The binder covered a largely helical surface, bordered by loops and strands, on a DOD-type homing endonuclease domain-containing protein from the Parcubacteria group. The target sequence may represent one domain of that protein. All structures and binding outcomes were predicted from models of the complex, and none was measured.

Target sequence: MPFSPRANLKIQIPSWIISNKKYIVRYLRGLYEAEGSYSVHKPTYTYKVRFSNSNISMLENVSKLVTKIGFHPHRSKKMIQLSKKNEVLKFLKLIQFRKY

Starting binder: MKSFVIRFSVEQAEKIMKRIFERESRSRALLSVMAGFSYVSKPGKGFSFTLKEDGIAYRISVFFSGDEVEVRVKSEKADKLEKILRSIKEEVQ

Here is the predicted structure of the unmutated complex.
Amino acid sequence: MPFSPRANLKIQIPSWIISNKKYIVRYLRGLYEAEGSYSVHKPTYTYKVRFSNSNISMLENVSKLVTKIGFHPHRSKKMIQLSKKNEVLKFLKLIQFRKY
Amino acid sequence: MKSFVIRFSVEQAEKIMKRIFERESRSRALLSVMAGFSYVSKPGKGFSFTLKEDGIAYRISVFFSGDEVEVRVKSEKADKLEKILRSIKEEVQ
Repeated sequence: MPFSPRANLKIQIPSWIISNKKYIVRYLRGLYEAEGSYSVHKPTYTYKVRFSNSNISMLENVSKLVTKIGFHPHRSKKMIQLSKKNEVLKFLKLIQFRKY
Repeated sequence: MKSFVIRFSVEQAEKIMKRIFERESRSRALLSVMAGFSYVSKPGKGFSFTLKEDGIAYRISVFFSGDEVEVRVKSEKADKLEKILRSIKEEVQ
């Protein structure tokens, strides 16, 4: 079988998404609904929203998009997280996380 | 429990994603599928997840299969999502 151009074809985040905050938000909503989580630890009033993925490239892409729309995520090996209450609540409202 | 499989060319997948992202969508399952289109970059690699919407569980995977992007869905409401996706696929050429 001849070498296929499909073997090198990638669905990357299209530039029309990256260049438009509205589309970044909808893309992030899709990812967070699939693999995101939100937690509140009431005794310490600690709020966290996390995105976990074993793919480092995906974590890098998500971290860059979250930063681009005005937030300051913390990155660890397999996770990114927002943990400032105001940022967490603003981000959840912005992407409409589990609202429907 | 029902299930379906639907396939899109890479070009179709991008057109569909743009159409859905240009309007405010109320479907979390649909948005998650659309995000999966841009995640998959190699044959046999995929994006699999479970989510719950309006009390209905969806098990969804998005991955390359041959020259296409393949979506697999398992849910008791799979028929509704299938109709939406097939209708959109027919609209984009």

Each mutant was made from, and compared with, the parent sequence, meaning the best design at that point.

## Mutant 1

V40L and S41L altered a binder loop, where Val40 grazed target Ile11 and Ser41 grazed target Lys10. Their predicted effect on binding was unfavorable. Leu40 made no steady contact, and Leu41 only brushed target Gln12 and Ile13. The binder shifted and lost packing on target Pro14 and Ala34, suggesting that the added bulk disturbed its seating.

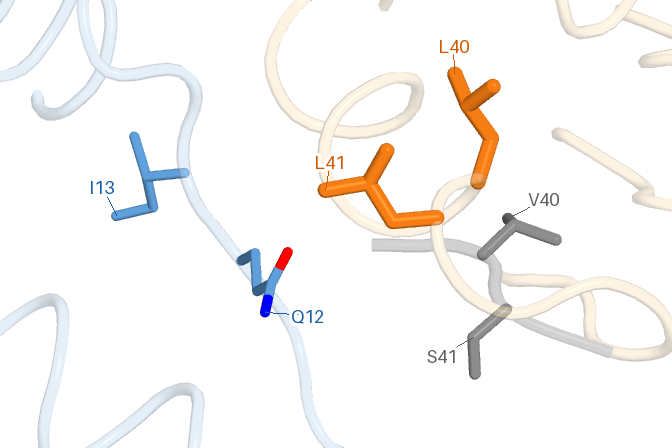
V40L and S41L near target Gln12 and Ile13, with the old binder overlaid on the new pose, old side chains gray, new ones orange and target residues blue. Here and below, any dashes link polar atoms that lie close in one sampled model; only those that persist from model to model count as bonds in the text.

## Mutant 2

A35F replaced a second-helix alanine lying against target Tyr27, Gly30 and Leu31, while F47I replaced a strand residue resting on target Ala34 and Glu35. Our model suggested that the pair severely hindered recognition. No reliable complex emerged. A ring may not fit where alanine met the target helix so closely, although losing Phe47 could also have mattered.

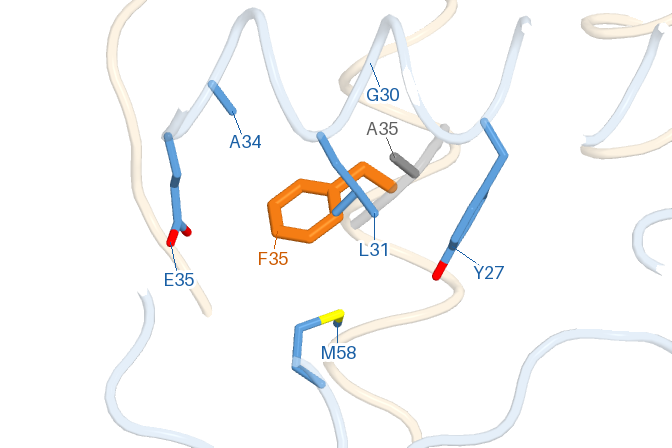
A35F with target Tyr27, Gly30, Leu31 and Ala34.

## Mutant 3

A35Y changed the same alanine, alongside F37I and L51R, whose original residues skimmed target Ile11 and Glu33, respectively. The combination seemed to diminish predicted affinity sharply. The binder could not be placed with confidence, again consistent with crowding at position 35.

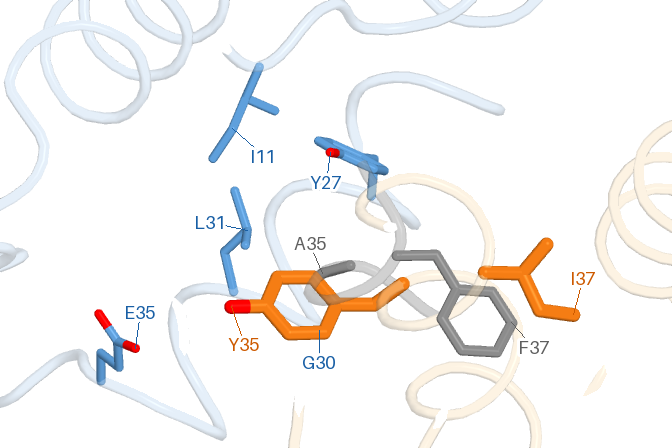
A35Y and F37I with target Ile11, Tyr27, Gly30 and Leu31.

## Mutant 4

E14L and S38V removed hydrogen bonds to target Trp16 and Tyr27, respectively. F21K replaced a first-helix ring nestled among target Trp16, Ile17, Tyr23, Arg26 and Tyr27. According to the prediction, the binder became far worse at holding the target. Its position was left uncertain. Putting a charge into a largely hydrophobic patch was a plausible cause, compounded by the missing hydrogen bonds.

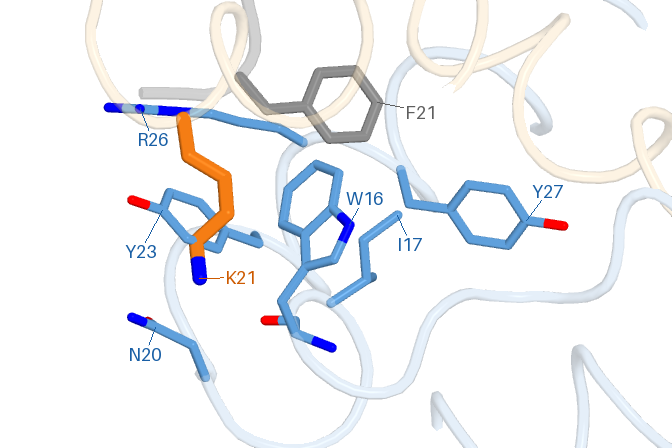
F21K overlaid on the earlier pose, with target Trp16, Ile17, Tyr23 and Tyr27.

## Mutant 5

R26M changed a binder loop residue with no steady contact, and F49K changed a strand residue lying on target Ala34. The computed effect on binding was unfavorable. Met26 packed against target Arg26, and Lys49 hydrogen-bonded to the backbone of target Glu33 but approached target Arg98. Charge repulsion and a shifted pose may have outweighed these gains.

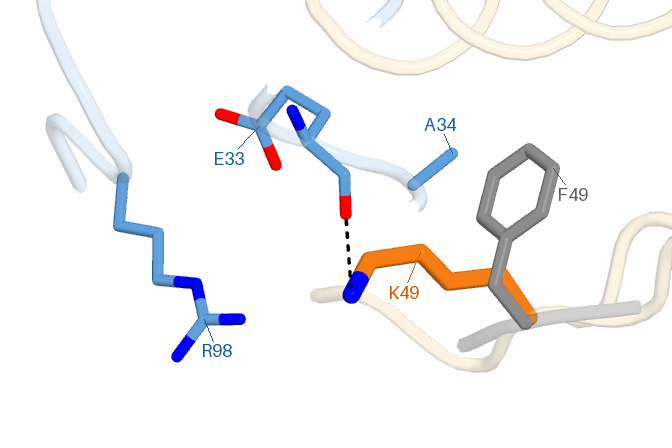
F49K with target Glu33, Ala34 and Arg98, the old binder overlaid on the new pose.

## Mutant 6

E22F and E24D altered binder Glu22, which leaned on target Tyr23, and Glu24, which grazed target Arg26. Our model suggested greatly impaired recognition. It gave no dependable pose, so contacts could not explain the result, though an acidic residue may suit position 22 better than a ring.

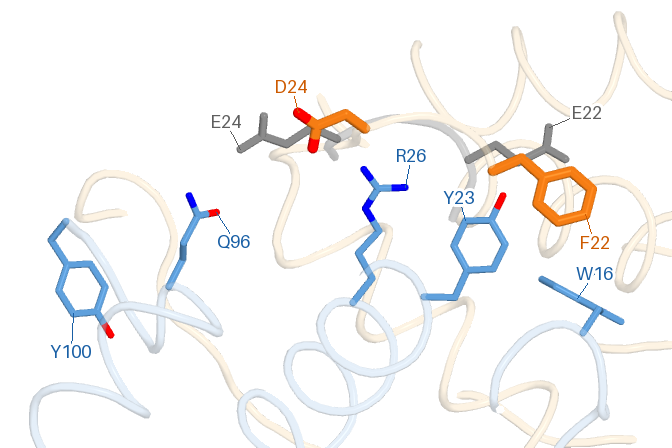
E22F and E24D with target Trp16, Tyr23 and Arg26.

## Mutant 7

F21L changed the binder ring in the patch around target Trp16 and Tyr27, and S32V removed a hydrogen bond to the backbone of target Gly30. The pair seemed to enhance predicted affinity. Leu21 kept most of the ring's packing and the backbone hydrogen bond to target Arg26, while Val32 packed on target Glu33. The binder shifted, bringing its Met17 and Met34 onto target Tyr27. Compact hydrophobic side chains probably allowed a better fit, although neither edit was tested alone. Both were carried forward in the new parent sequence.

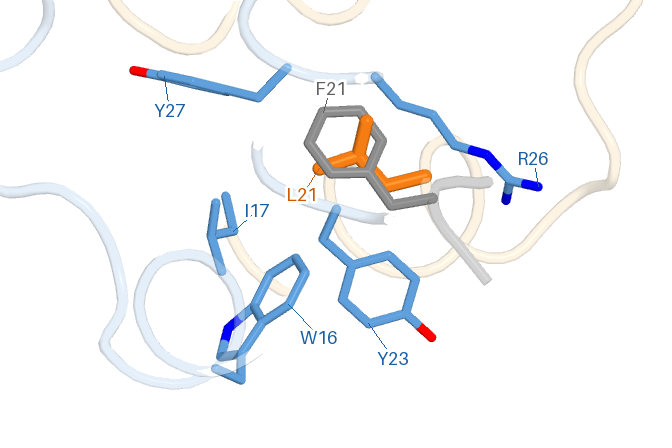
F21L with target Trp16, Ile17, Tyr23, Arg26 and Tyr27.

## Mutant 8

E14M, A35L and I56Y were combined. Binder Glu14 touched target Pro14 and hydrogen-bonded to target Trp16, Ala35 met target Gly30 and Leu31, and Ile56 had no steady contact. The prediction made this binder much worse at holding the target. Met14 only grazed the tryptophan, and Tyr56 stayed clear. Leu35 reached target Tyr27 but left Gly30 as the pose moved, perhaps because its bulk pushed the helices apart.

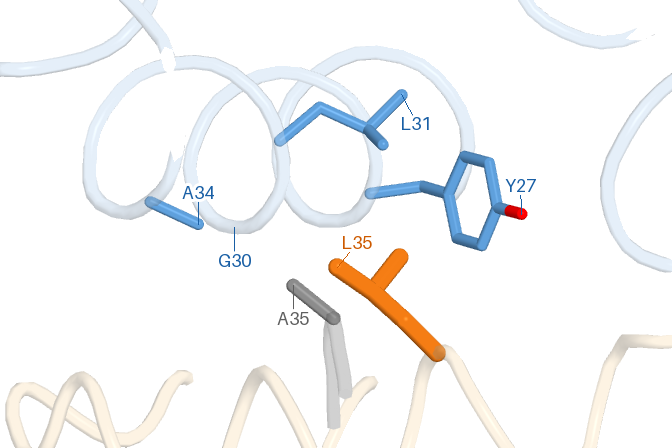
A35L with target Tyr27, Gly30, Leu31 and Ala34.

## Mutant 9

M17A and M34L replaced the binder methionines on target Tyr27, and E22H replaced the glutamate on target Tyr23. The predicted effect on binding was strongly unfavorable. No trustworthy pose resulted. Shortening both methionines may have uncovered the tyrosine, but the histidine's contribution could not be separated.

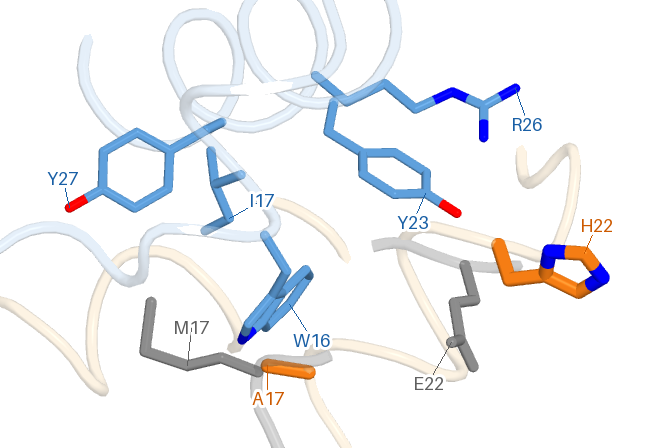
E22H and M17A with target Trp16, Tyr23 and Tyr27.

## Mutant 10

S25T changed a binder loop serine that brushed target Arg26 and Arg29. Y39R replaced a second-helix tyrosine that hydrogen-bonded to target Glu35 and Asn53 and packed on target Met58. Our model suggested that the edits hindered recognition. Thr25 made no steady contact, and Arg39 formed only a salt bridge with target Glu35. That bridge may not have fully replaced the ring's packing, though the threonine could also have been responsible.

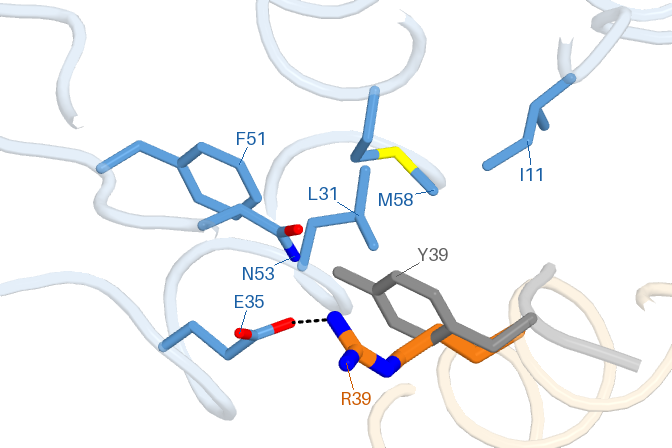
Y39R with target Glu35, Phe51, Asn53 and Met58.

## Mutant 11

L31I, A35M and S41G altered binder Leu31 on target Arg29, Ala35 on target Gly30 and Leu31, and Ser41, which skimmed target Leu9 to Ile11. Modeled affinity seemed to fall steeply. Ile31 kept its contact and Gly41 had none that persisted. Met35 traded target Gly30 for Tyr27 in a shifted pose, as leucine had, again suggesting limited room.

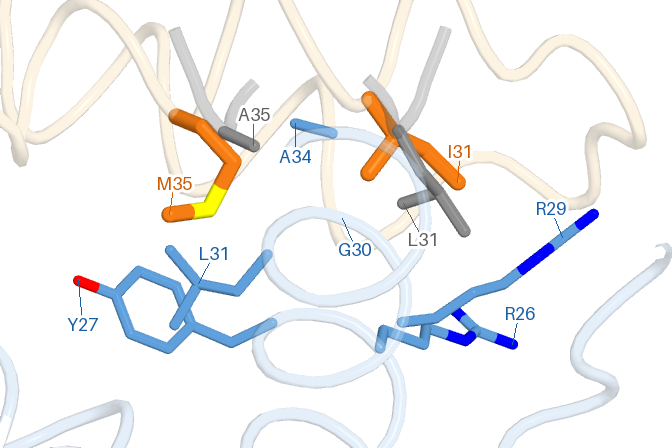
A35M and L31I with target Tyr27, Arg29, Gly30 and Leu31.

## Mutant 12

A35M was paired here with M34L, at a residue resting on target Tyr27, and G44W, at a strand position without steady contact. According to the prediction, the binder held the target far less well. The pose moved, and Met35 retained only target Gly30, while neither Leu34 nor Trp44 engaged the target. Crowding at 35 and shorter reach at 34 were both plausible causes.

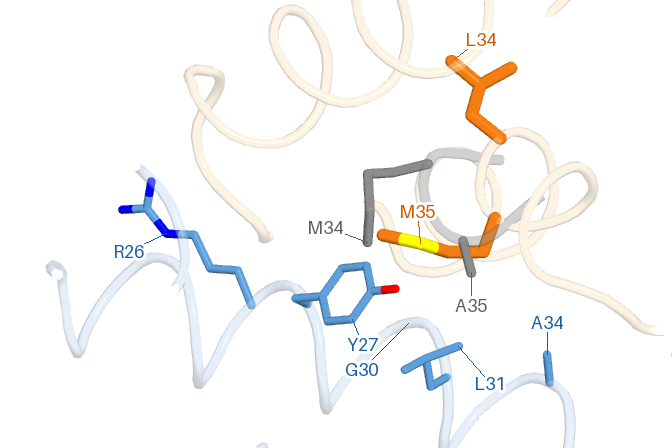
A35M and M34L with target Tyr27, Gly30 and Leu31.

## Mutant 13

L21Y, R28Y and K52V were introduced together. Binder Leu21 occupied the hydrophobic patch, Arg28 formed a salt bridge with target Glu33 and a hydrogen bond to the backbone of target Arg98, and Lys52 had no steady partner. The computed effect on binding was highly unfavorable. Tyr21 added target Tyr23 to its contacts, but Tyr28 disengaged and Val52 only grazed target Tyr100. Binder Met17 left target Tyr27, so restoring a ring at 21 may have undone the earlier repositioning.

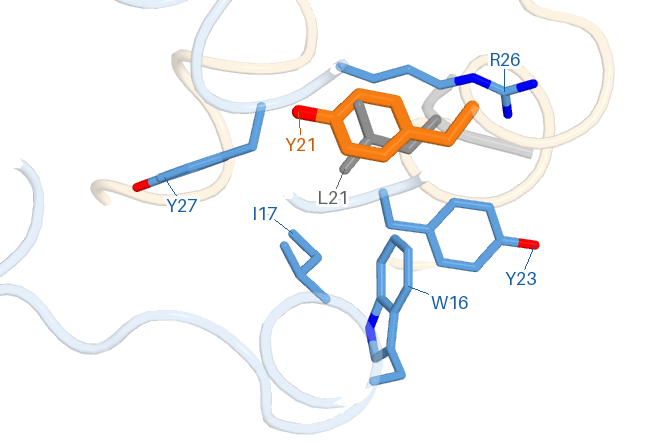
L21Y with target Trp16, Ile17, Tyr23, Arg26 and Tyr27.

## Mutant 14

E24I, G44W and K45E changed peripheral binder residues: Glu24 brushed target Arg26, Gly44 had no steady contact, and Lys45 brushed target Arg6. Our model suggested poorer recognition. Ile24 remained marginal, Trp44 found no partner, and Glu45 formed no salt bridge despite its complementary charge. Some packing on target Trp16 and Asn53 was lost elsewhere, but the contacts offered no clear explanation.

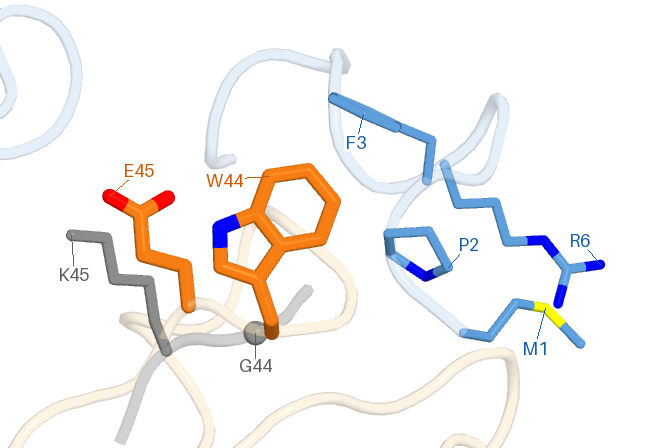
K45E and G44W with target Met1, Pro2, Phe3 and Arg6.

## Mutant 15

E14H, R28S and Y39R replaced the binder's hydrogen-bond partner for target Trp16, its salt-bridge partner for target Glu33, and the tyrosine on target Met58. The edits seemed to leave predicted affinity about intact. In a shifted pose, His14 packed on target Met1 and Pro14, Ser28 hydrogen-bonded to target Arg29 and touched Glu33, and Arg39 paired with target Glu35. These contacts may have offset the losses, and serine removed a positive charge near target Arg29 and Arg98. The parent sequence was retained.

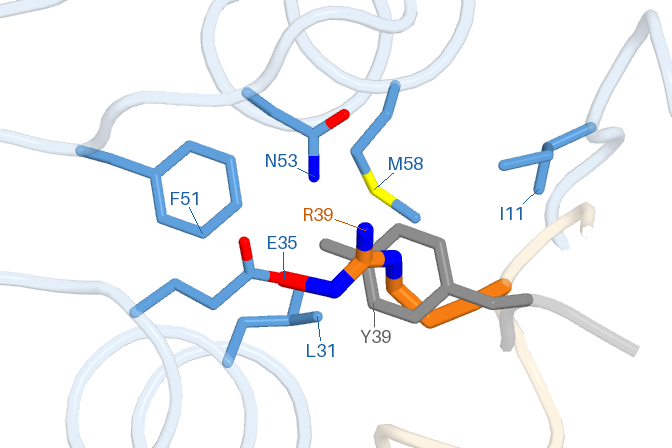
Y39R with target Leu31, Glu35, Asn53 and Met58.

## Mutant 16

M34R changed a methionine on target Tyr27, and L51V changed a strand residue lacking steady contact. The binder was predicted to be worse at holding the target. Arg34 still packed on the tyrosine and Val51 grazed target Glu33, but binder Met17 lost its contact with that ring. A charge may have been poorly suited to this hydrophobic cluster.

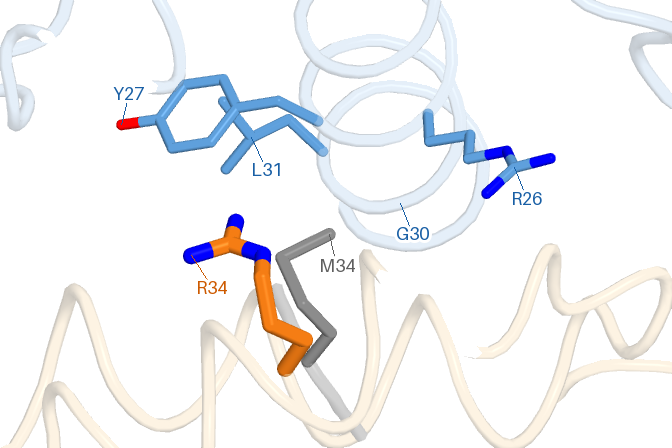
M34R with target Arg26, Tyr27, Gly30 and Leu31.

## Mutant 17

E14L, S38R and K42Q replaced binder residues that hydrogen-bonded to target Trp16, hydrogen-bonded to target Tyr27, and rested on target Leu9, respectively. The predicted effect on binding was unfavorable. Leu14 disengaged, while Gln42 kept its contact. Arg38 packed on target Leu31 and Met58 and formed a salt bridge with Glu35, which apparently did not compensate for the lost hydrogen bonds to the aromatic residues.

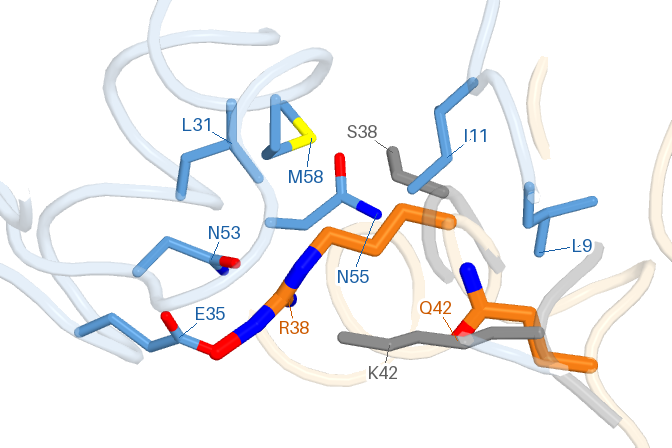
S38R and K42Q with target Leu9, Leu31, Glu35 and Met58.

## Mutant 18

E22D shortened the binder residue on target Tyr23, while E53S and Y58W changed strand residues without steady contacts. Our model suggested that the edits enhanced recognition. Asp22 kept its packing and gained a hydrogen bond to the tyrosine, which binder Leu21 now also touched. The shorter acid may have positioned its carboxylate better, although Ser53 and Trp58, still off the interface, could have helped indirectly. All three edits were kept.

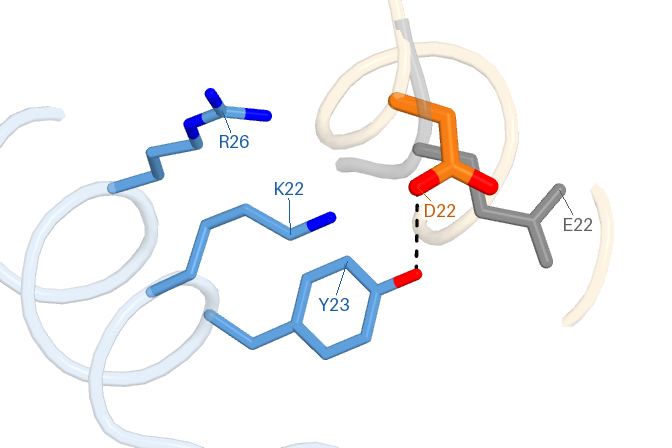
E22D with target Lys22, Tyr23 and Arg26.

## What the predictions favored

Mutant 18 was the best design overall, carrying F21L, E22D, S32V, E53S and Y58W. Its interface was modeled with confidence, and it was predicted to bind far better than the starting binder.

Final binder: MKSFVIRFSVEQAEKIMKRILDRESRSRALLVVMAGFSYVSKPGKGFSFTLKSDGIAWRISVFFSGDEVEVRVKSEKADKLEKILRSIKEEVQ

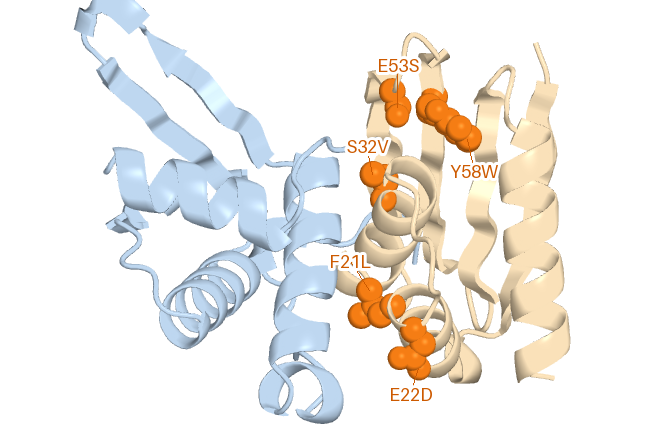
The final complex, with the target pale blue, the binder pale orange and side chains that differ from the start as orange spheres.

Because edits came in groups, preferences at single positions remained inferences. The predictions favored hydrophobic cover for the target's Trp16, Ile17, Tyr23 and Tyr27, supplied by a compact leucine at binder position 21 and methionines at 17 and 34. Polar partners bordered this patch: binder Glu14 for target Trp16, Asp22 for Tyr23 and Ser38 for Tyr27.

Farther along, binder Val32 and Phe49 covered target Ala34, Arg28 paired with target Glu33, and Tyr39 lay on target Leu31, Phe51 and Met58. Positions 14, 28 and 39 tolerated other polar residues in one combination.

The most consistent preference was for a small residue at binder position 35, facing target Gly30 and Leu31, since every mutant that enlarged it fared far worse in the predictions. The models also disfavored mutants with lysine or tyrosine at 21, rings at 22, leucine or arginine at 34, aliphatic residues at 14, or a positive charge at 49 beside target Arg98.